Editing a minibinder against a Eubacteriales head-tail adaptor protein

The target, a head-tail adaptor protein from Eubacteriales: MSSWEADLFALTYEDRMSVKRHVEKTDEETGISNFNESIPVLDNIPCALSQKNEPTIGGDFPSIISTHRIFARPENDIKAGDLISVKRFSRVYEFVASEPFYYVSHVEIPVEKKERL

The starting minibinder, 67 residues long: NEEQEEIREFVKGLIPLARKFFEQRYTEDPIEHLLRAGRKAARKLEDSEELLAQLDEIEEEMERARQ

Predicted structure:
């Protein structure tokens, strides 16, 4: 029986996420290994990408810091280190997931925007 | 019209959900998300003043709790 809270929260999901996870391909006895491949583990899942801008606390001059989180239905299995692409309209944003938090109504996934080095 | 009623029921549902999250001491992020989504939807309504005021009340309660 699904939670009414999860169903209602999911009505706010206007974005779509696709998730890839690194797989290890190695022979454990030789010790030669590479994380040279990721595989899709979730495709086109409803979600909400949330950016929060906060003024700094206690300063005379305000400034803004930004954080990103993704909300999705709680049955989605997300792991720290997952590569998440979020599609919003014609734009695609790339993230790396931190450890998710699971609630009855949703999973909350802290993410860091993936930048070129 | 049917679209207006669907939007109104959606916003009316978000308000008690956001209040429940606040009362159960969820972090602010999911609550602010619900308030943002609710305001966005309410602005599409022909008569949105009461619903917007209720959403604003929740945000004001959150701001007071920060202090």
């Amino acid at each position: 029986m699904s939670s009414w809270e999860a169903d209602l929260f999911a009505l706010t999901y206007e974005d779509r996420m696709s998730v890839k996870r690194h797989v290890e391909k190695t022979d454990e006895e030789t010790g030669i290994s590479n994380f040279n491949e990721s595989i899709p583990v979730l495709d086109n899942i409803p979600c909400a990408l949330s950016q929060k801008n906060e003024p700094t606390i206690g300063g005379d001059f305000p400034s803004i810091i930004s954080t990103h989180r993704i909300f999705a239905r709680p049955e989605n299995d997300i792991k720290a280190g997952d590569l998440i692409s979020v599609k919003r309209f014609s734009r695609v944003y790339e993230f790396v997931a931190s450890e998710p938090f699971y609630y009855v109504s949703h999973v909350e996934i802290p993410v860091e925007k993936k930048e070129r080095l | 019209n049917e679209e207006q009623e669907e939007i109104r029921e959606f916003v009316k549902g978000l308000i008690p959900l956001a209040r429940k999250f606040f009362e159960q001491r969820y972090t602010e992020d999911p609550i602010e998300h619900l308030l943002r989504a609710g305001r966005k939807a309410a602005r599409k309504l022909e008569d949105s003043e009461e619903l917007l005021a209720q959403l604003d009340e929740i945000e004001e309660e959150m701001e007071r709790a920060r202090q």

The site had a largely hydrophobic helical side, with target Trp4, Leu8, Phe9, Leu11 and Thr12 bordered by acidic Glu5 and Glu14. Beside it, target strands presented charged Lys52, Arg69 and Glu108 and the rings of Phe71, Tyr103 and His106. The binder covered this surface with its first two helices and the loop between them. Every structure and binding outcome here was computed, and nothing was measured.

1. The first mutant combined L17M, Y26F, L34Q and R36P. Binder Leu17 had rested against target Trp4, Glu5 and Leu8, Tyr26 against target Tyr103 and His106, and Leu34 against target Phe9, while Arg36 grazed target Ser50. The mutant was predicted to perform far worse than the parent sequence, meaning the best design so far. It yielded no reliable pose. Proline within helix 2 and a polar residue beside Phe9 were both plausible causes.

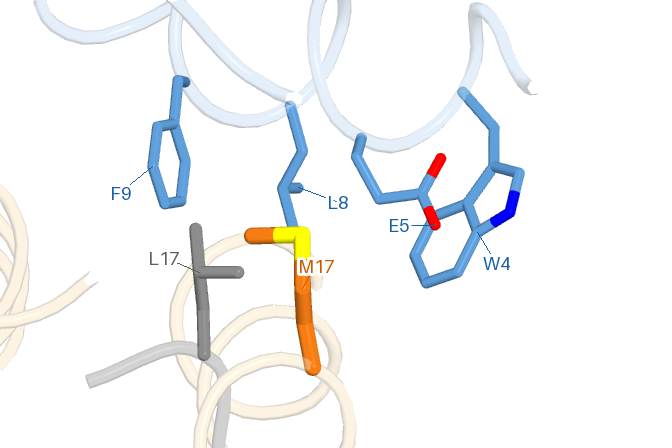
L17M beside target Trp4, Glu5, Leu8 and Phe9, with the old side chain gray, the new one orange and target residues blue. In every panel, a dashed line is a polar contact in that particular model; the text follows the consensus of the predictions, so the two can differ.

2. L34G removed the helix 2 side chain that leaned on target Phe9. Introducing it brought a large decline in predicted binding, and the binder could not be placed with confidence. Glycine probably cost both hydrophobic cover for the ring and stability in the helix, since its flexible backbone favors unfolding.

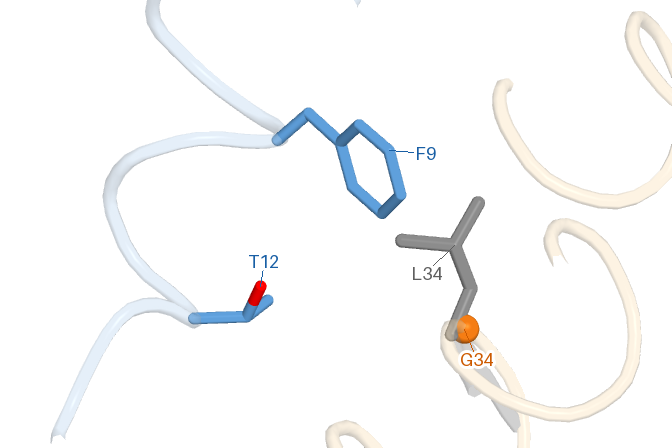
L34G near target Phe9 and Thr12, with the mutant laid onto the parent's pose.

3. F10Y, K12E, D29A and P30T came together. Binder Phe10 had touched target Leu8, Leu11 and Thr12, and Lys12 had no steady partner. Binder Asp29 had formed salt bridges with target Lys52 and Arg69 but sat near the like-charged Glu108, while Pro30 lay against target Phe71 and His106. On this prediction, the edits would make binding stronger, and all were carried forward. Binder Thr30 now hydrogen-bonded to target His106 and Glu108 and touched Phe9. Ala29 retained contact with target Arg69, Tyr10 kept target Leu11 and Thr12, and Glu12 stayed off the interface. Binder Phe21 also moved from target Ser105 and His106 to Phe9, and binder Thr27 reached target Glu108. Giving Glu108 a hydroxyl partner while removing a nearby acid may have helped, though no edit was isolated.

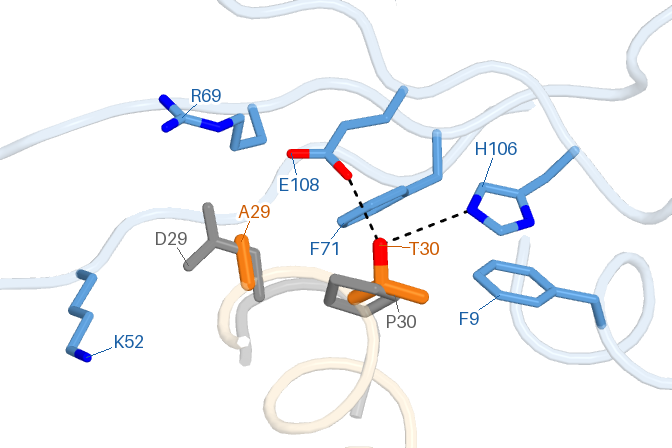
P30T and D29A among target Phe9, Lys52, Arg69, Phe71, His106 and Glu108.

4. The next mutant carried L14K, F21W, E28L and L34Y. Binder Leu14 had contacted target Leu8, Phe21 and Leu34 had shared target Phe9, and Glu28 had brushed target Lys52. Against the target, it performed far worse in the prediction than the parent sequence. No dependable pose emerged. A charge beside Leu8 or oversized rings around Phe9 could have spoiled the hydrophobic patch.

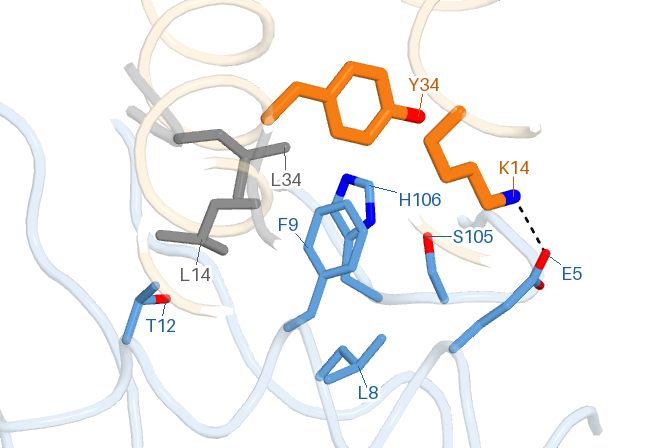
L34Y and L14K with target Glu5, Leu8, Phe9, Thr12, Ser105 and His106.

5. K40D reversed the charge of a helix 2 lysine that had formed a salt bridge with target Glu14. The result was a decline in modelled binding. Binder Asp40 made no lasting contact, as expected for a short acidic side chain near another acid.

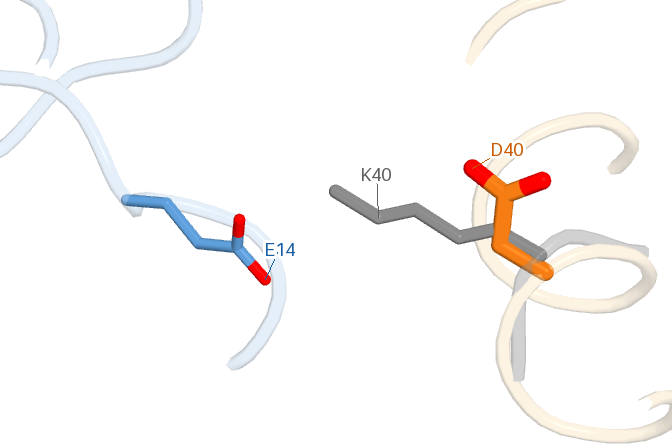
K40D and target Glu14.

6. A29R replaced the small residue near the start of helix 2 that had touched target Arg69. By this prediction it would strengthen binding, and it joined the parent sequence. Binder Arg29 hydrogen-bonded to target Ser50, including its backbone, and to Thr67, while lying along target Lys52 and Arg69. Its reach and hydrogen bonding apparently outweighed the like charge of Arg69, so charge alone was a poor guide here.

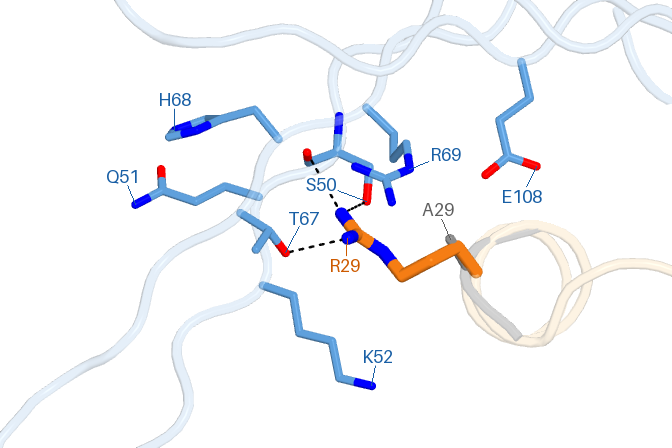
A29R with target Ser50, Lys52, Thr67, Arg69 and their neighbors.

7. E9P changed a helix 1 glutamate that had no steady contact with the target. The mutant was predicted to perform on par with the parent sequence, and the edit was not kept. Binder Pro9 also stayed clear of the target. Proline usually strains a helix, and the contacts did not explain why it was tolerated here.

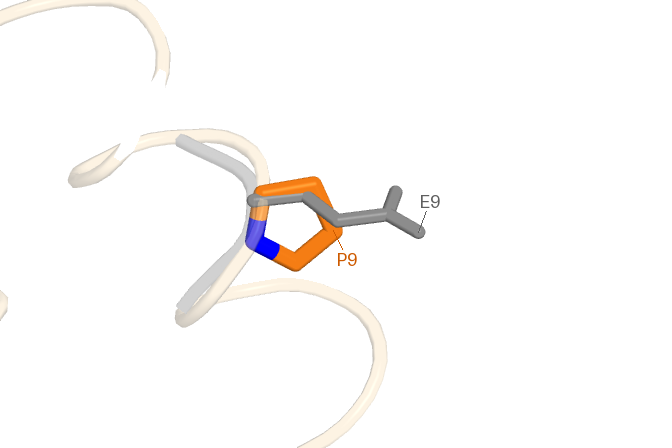
E9P, with no target residue close enough to be drawn.

8. G13R, L14W, Y26F and R29Y were tried together. Binder Gly13 had skimmed target Leu8, Leu14 had rested on it, Tyr26 had met target Tyr103 and His106, and Arg29 had bonded to target Ser50 and Thr67. Introducing the set gave a steep decline in predicted binding. Binder Tyr29 lay against target Lys52, Thr67 and Arg69 without those hydrogen bonds. Trp14 reached target Leu8 and Thr12, Arg13 grazed target Trp4 and Leu8, and Phe26 kept its partners. Among other shifts, binder Leu17 lost target Leu8, and binder Glu28 gained a salt bridge to target Lys52. Crowding near Leu8 and the missing hydrogen bonds may both have contributed.

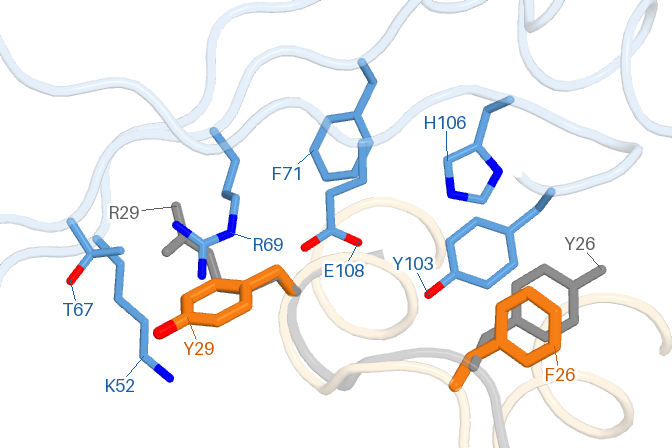
R29Y and Y26F with target Lys52, Thr67, Arg69, Phe71, Tyr103, His106 and Glu108.

9. L17F put a ring in place of the helix 1 leucine that had nestled against target Trp4, Glu5 and Leu8. As computed, it would make binding much weaker. Binder Phe17 touched target Glu5 and Phe9 but lost Trp4 and Leu8, and binder Lys20 no longer lay snugly against Glu5. The flat ring seemingly could not fill the space that suited branched leucine.

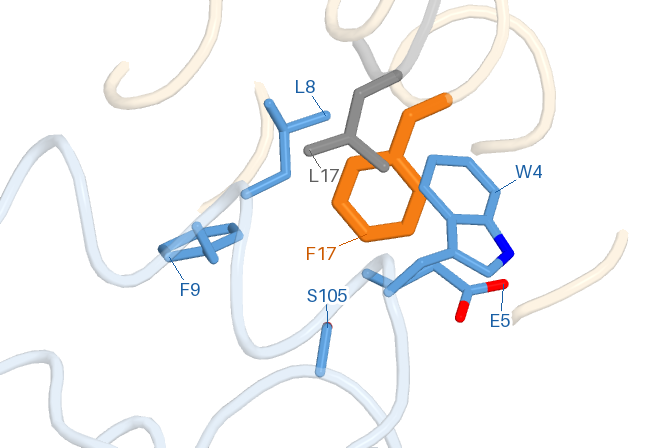
L17F beside target Trp4, Glu5, Leu8, Phe9 and Ser105.

10. K20P replaced a helix 1 lysine that had lain against target Glu5 and formed a salt bridge with it. This mutant was modelled as performing far worse than the parent sequence. Binder Pro20 had no steady partner, and the interface rearranged: binder Phe21 and His33 left target Phe9, while binder Leu17 and Tyr26 moved onto it. The lost charge pair and a distorted helix were the likely reasons.

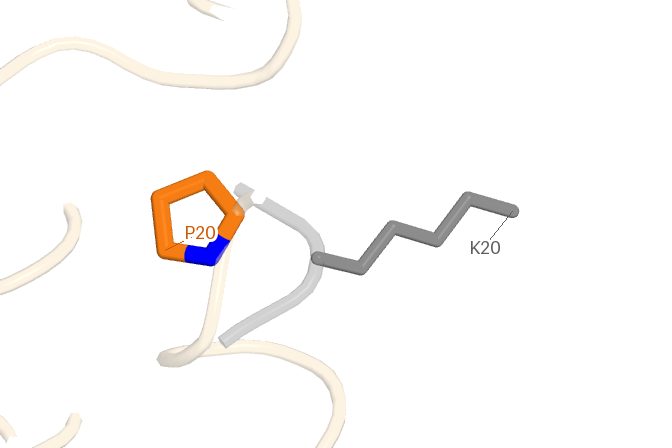
K20P with the old binder laid onto the new pose and no target residue near enough to be drawn.

11. This mutant combined G13D, F21L, R29S and E32D. Binder Gly13 had brushed target Leu8, Phe21 had covered target Phe9, Arg29 had bonded to target Ser50 and Thr67, and Glu32 had paired with target Lys52. Together the edits produced a decline in predicted binding. Binder Asp13 touched Leu8 and Leu21 kept Phe9, but Ser29 made only glancing contacts and Asp32 lost the salt bridge. The shorter side chains probably could not reach the strands, and a new hydrogen bond from binder Arg36 to target Ser50 apparently did not compensate.

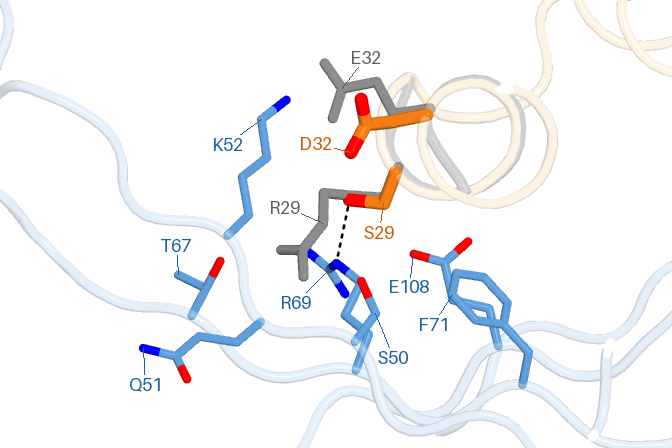
R29S and E32D with target Ser50, Lys52, Thr67, Arg69 and nearby residues.

12. G13F added a ring where helix 1 had only skimmed target Leu8. On this prediction, binding would be far weaker. Binder Phe13 did settle against Leu8, and no other contact was lost, so the contacts did not explain the drop. Possibly glycine let the helix approach the target without strain.

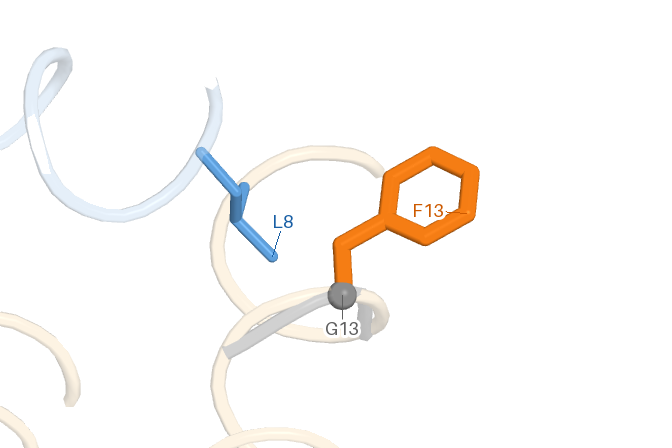
G13F beside target Leu8.

13. T27V, R29D, E32S and K40R came next. In the binder loop, Thr27 had hydrogen-bonded to target Glu108. In helix 2, Arg29 had bonded to target Ser50 and Thr67, Glu32 had paired with target Lys52, and Lys40 with target Glu14. Against the target, predicted performance was far below that of the parent sequence. Binder Asp29 formed salt bridges with target Lys52 and Arg69, but Val27 and Arg40 made only faint contact and Ser32 had no steady partner. The new bridges seemingly could not offset the polar interactions given up.

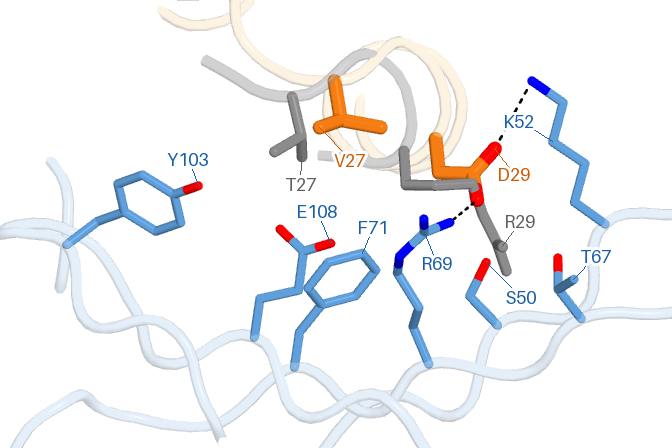
R29D and T27V among target Ser50, Lys52, Thr67, Arg69, Phe71, Tyr103 and Glu108.

14. L14F enlarged the helix 1 residue that had rested on target Leu8. Introducing it led to a large fall in computed binding. Binder Phe14 touched target Leu8 and Thr12, and binder Phe21 picked up target Ser105, so lost contacts were not the explanation. The ring may have been too bulky for a close fit, which would also agree with the Trp14 mutant.

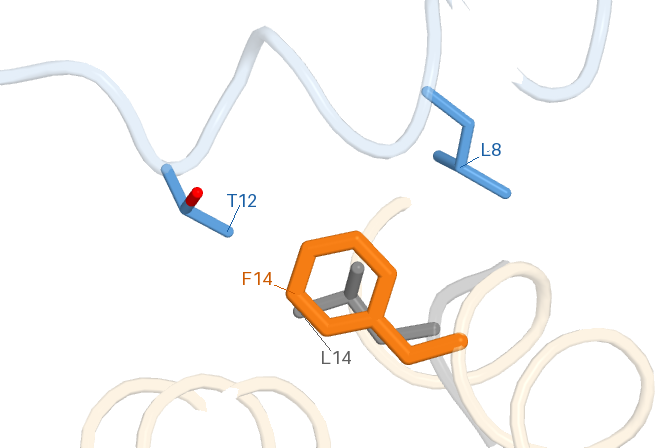
L14F against target Leu8 and Thr12.

15. Y26F removed the hydroxyl from the loop tyrosine that had leaned on target Tyr103 and His106. As modelled, this would make binding weaker. Binder Phe26 kept the same partners, and binder Leu17 gained target Phe9. The contacts gave no clear reason, although the hydroxyl may have suited a partly exposed position or steadied the loop.

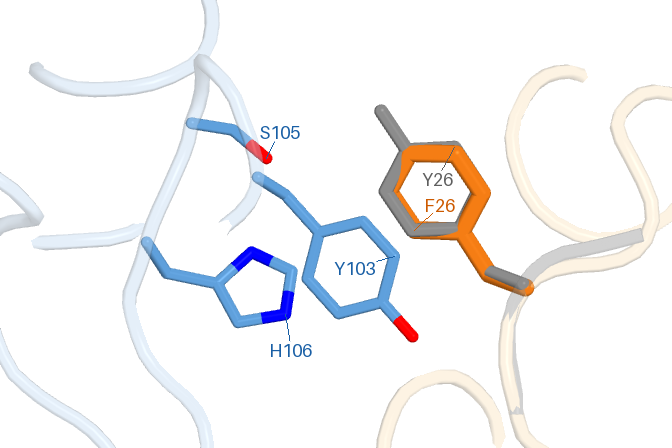
Y26F with target Tyr103, Ser105 and His106.

16. L14K, K20P, F21I and R36K were combined. Binder Leu14 had touched target Leu8, Lys20 had paired with target Glu5, Phe21 had covered target Phe9, and Arg36 had grazed target Ser50 and Gln51. The mutant was predicted to perform much worse than the parent sequence, and its pose was too uncertain to read. K20P had been very damaging alone, and a charge beside Leu8 may have added to that.

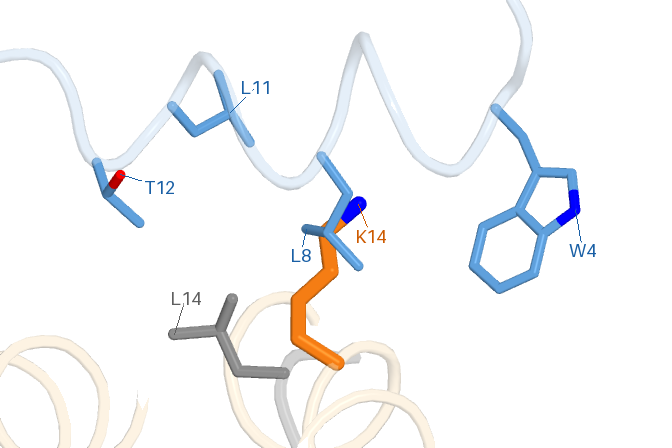
L14K near target Trp4, Leu8, Leu11 and Thr12, with the mutant laid onto the parent's pose.

17. K40R kept the positive charge at the helix 2 position that had paired with target Glu14. The swap brought a decline in predicted binding. Binder Arg40 still formed the salt bridge, so the contacts left the result unexplained. Lysine's length or smaller charged group may simply have fitted better.

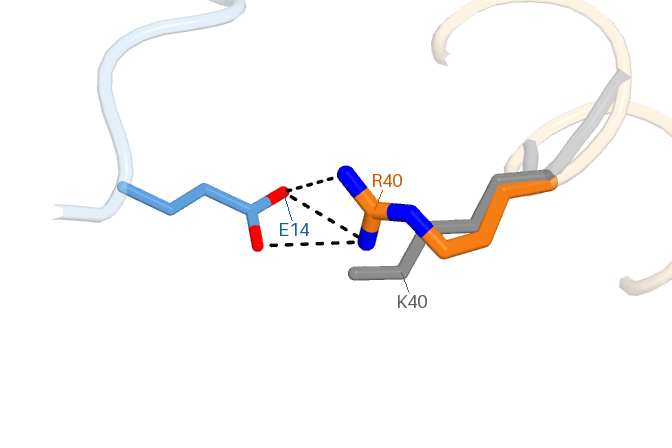
K40R and target Glu14.

The best design was mutant 6, which carried F10Y, K12E, D29R and P30T relative to the start. It was predicted to bind far better than the starting design, with a confidently modelled interface.

Its sequence: NEEQEEIREYVEGLIPLARKFFEQRYTERTIEHLLRAGRKAARKLEDSEELLAQLDEIEEEMERARQ

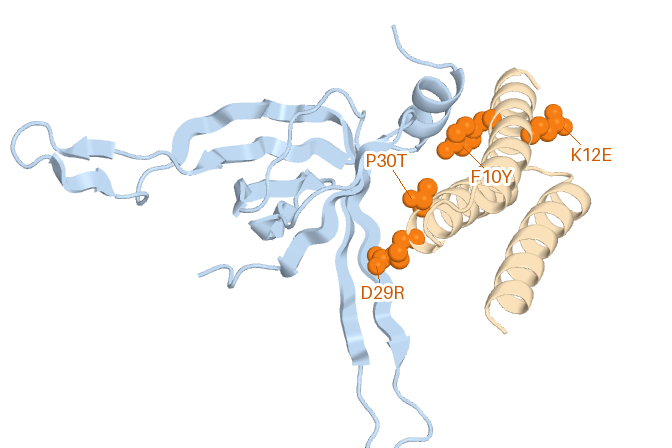
The final complex, with the target pale blue, the binder pale orange and the side chains that differ from the start as orange spheres.

On the target's helical side, the predictions favored closely fitted hydrophobic residues: binder Leu14 and Leu17 around target Leu8, and binder Phe21 and Leu34 on target Phe9. Binder Tyr10, His33 and Ala37 completed the cover around target Thr12, though none was tested alone. Extra bulk was unwelcome in helix 1, where phenylalanine at position 13, 14 or 17 sharply weakened predicted binding. Glycine at binder position 34 and proline at 20 were also substitutions to avoid.

On the strands, the predictions favored hydrogen-bonding side chains of suitable reach. The clearest case was binder Arg29 extending to target Ser50 and Thr67. Binder Thr27 and Thr30 served target Glu108, with Thr30 also bonding to His106, although the evidence for them came from combined edits. Tyrosine was preferred to phenylalanine at binder position 26, against target Tyr103 and His106.

Around the edges, the favored design kept salt bridges from binder Lys20, Glu32 and Lys40 to target Glu5, Lys52 and Glu14, respectively. The predictions argued against shortening these side chains or reversing the charge at position 40, where even arginine fell short of lysine.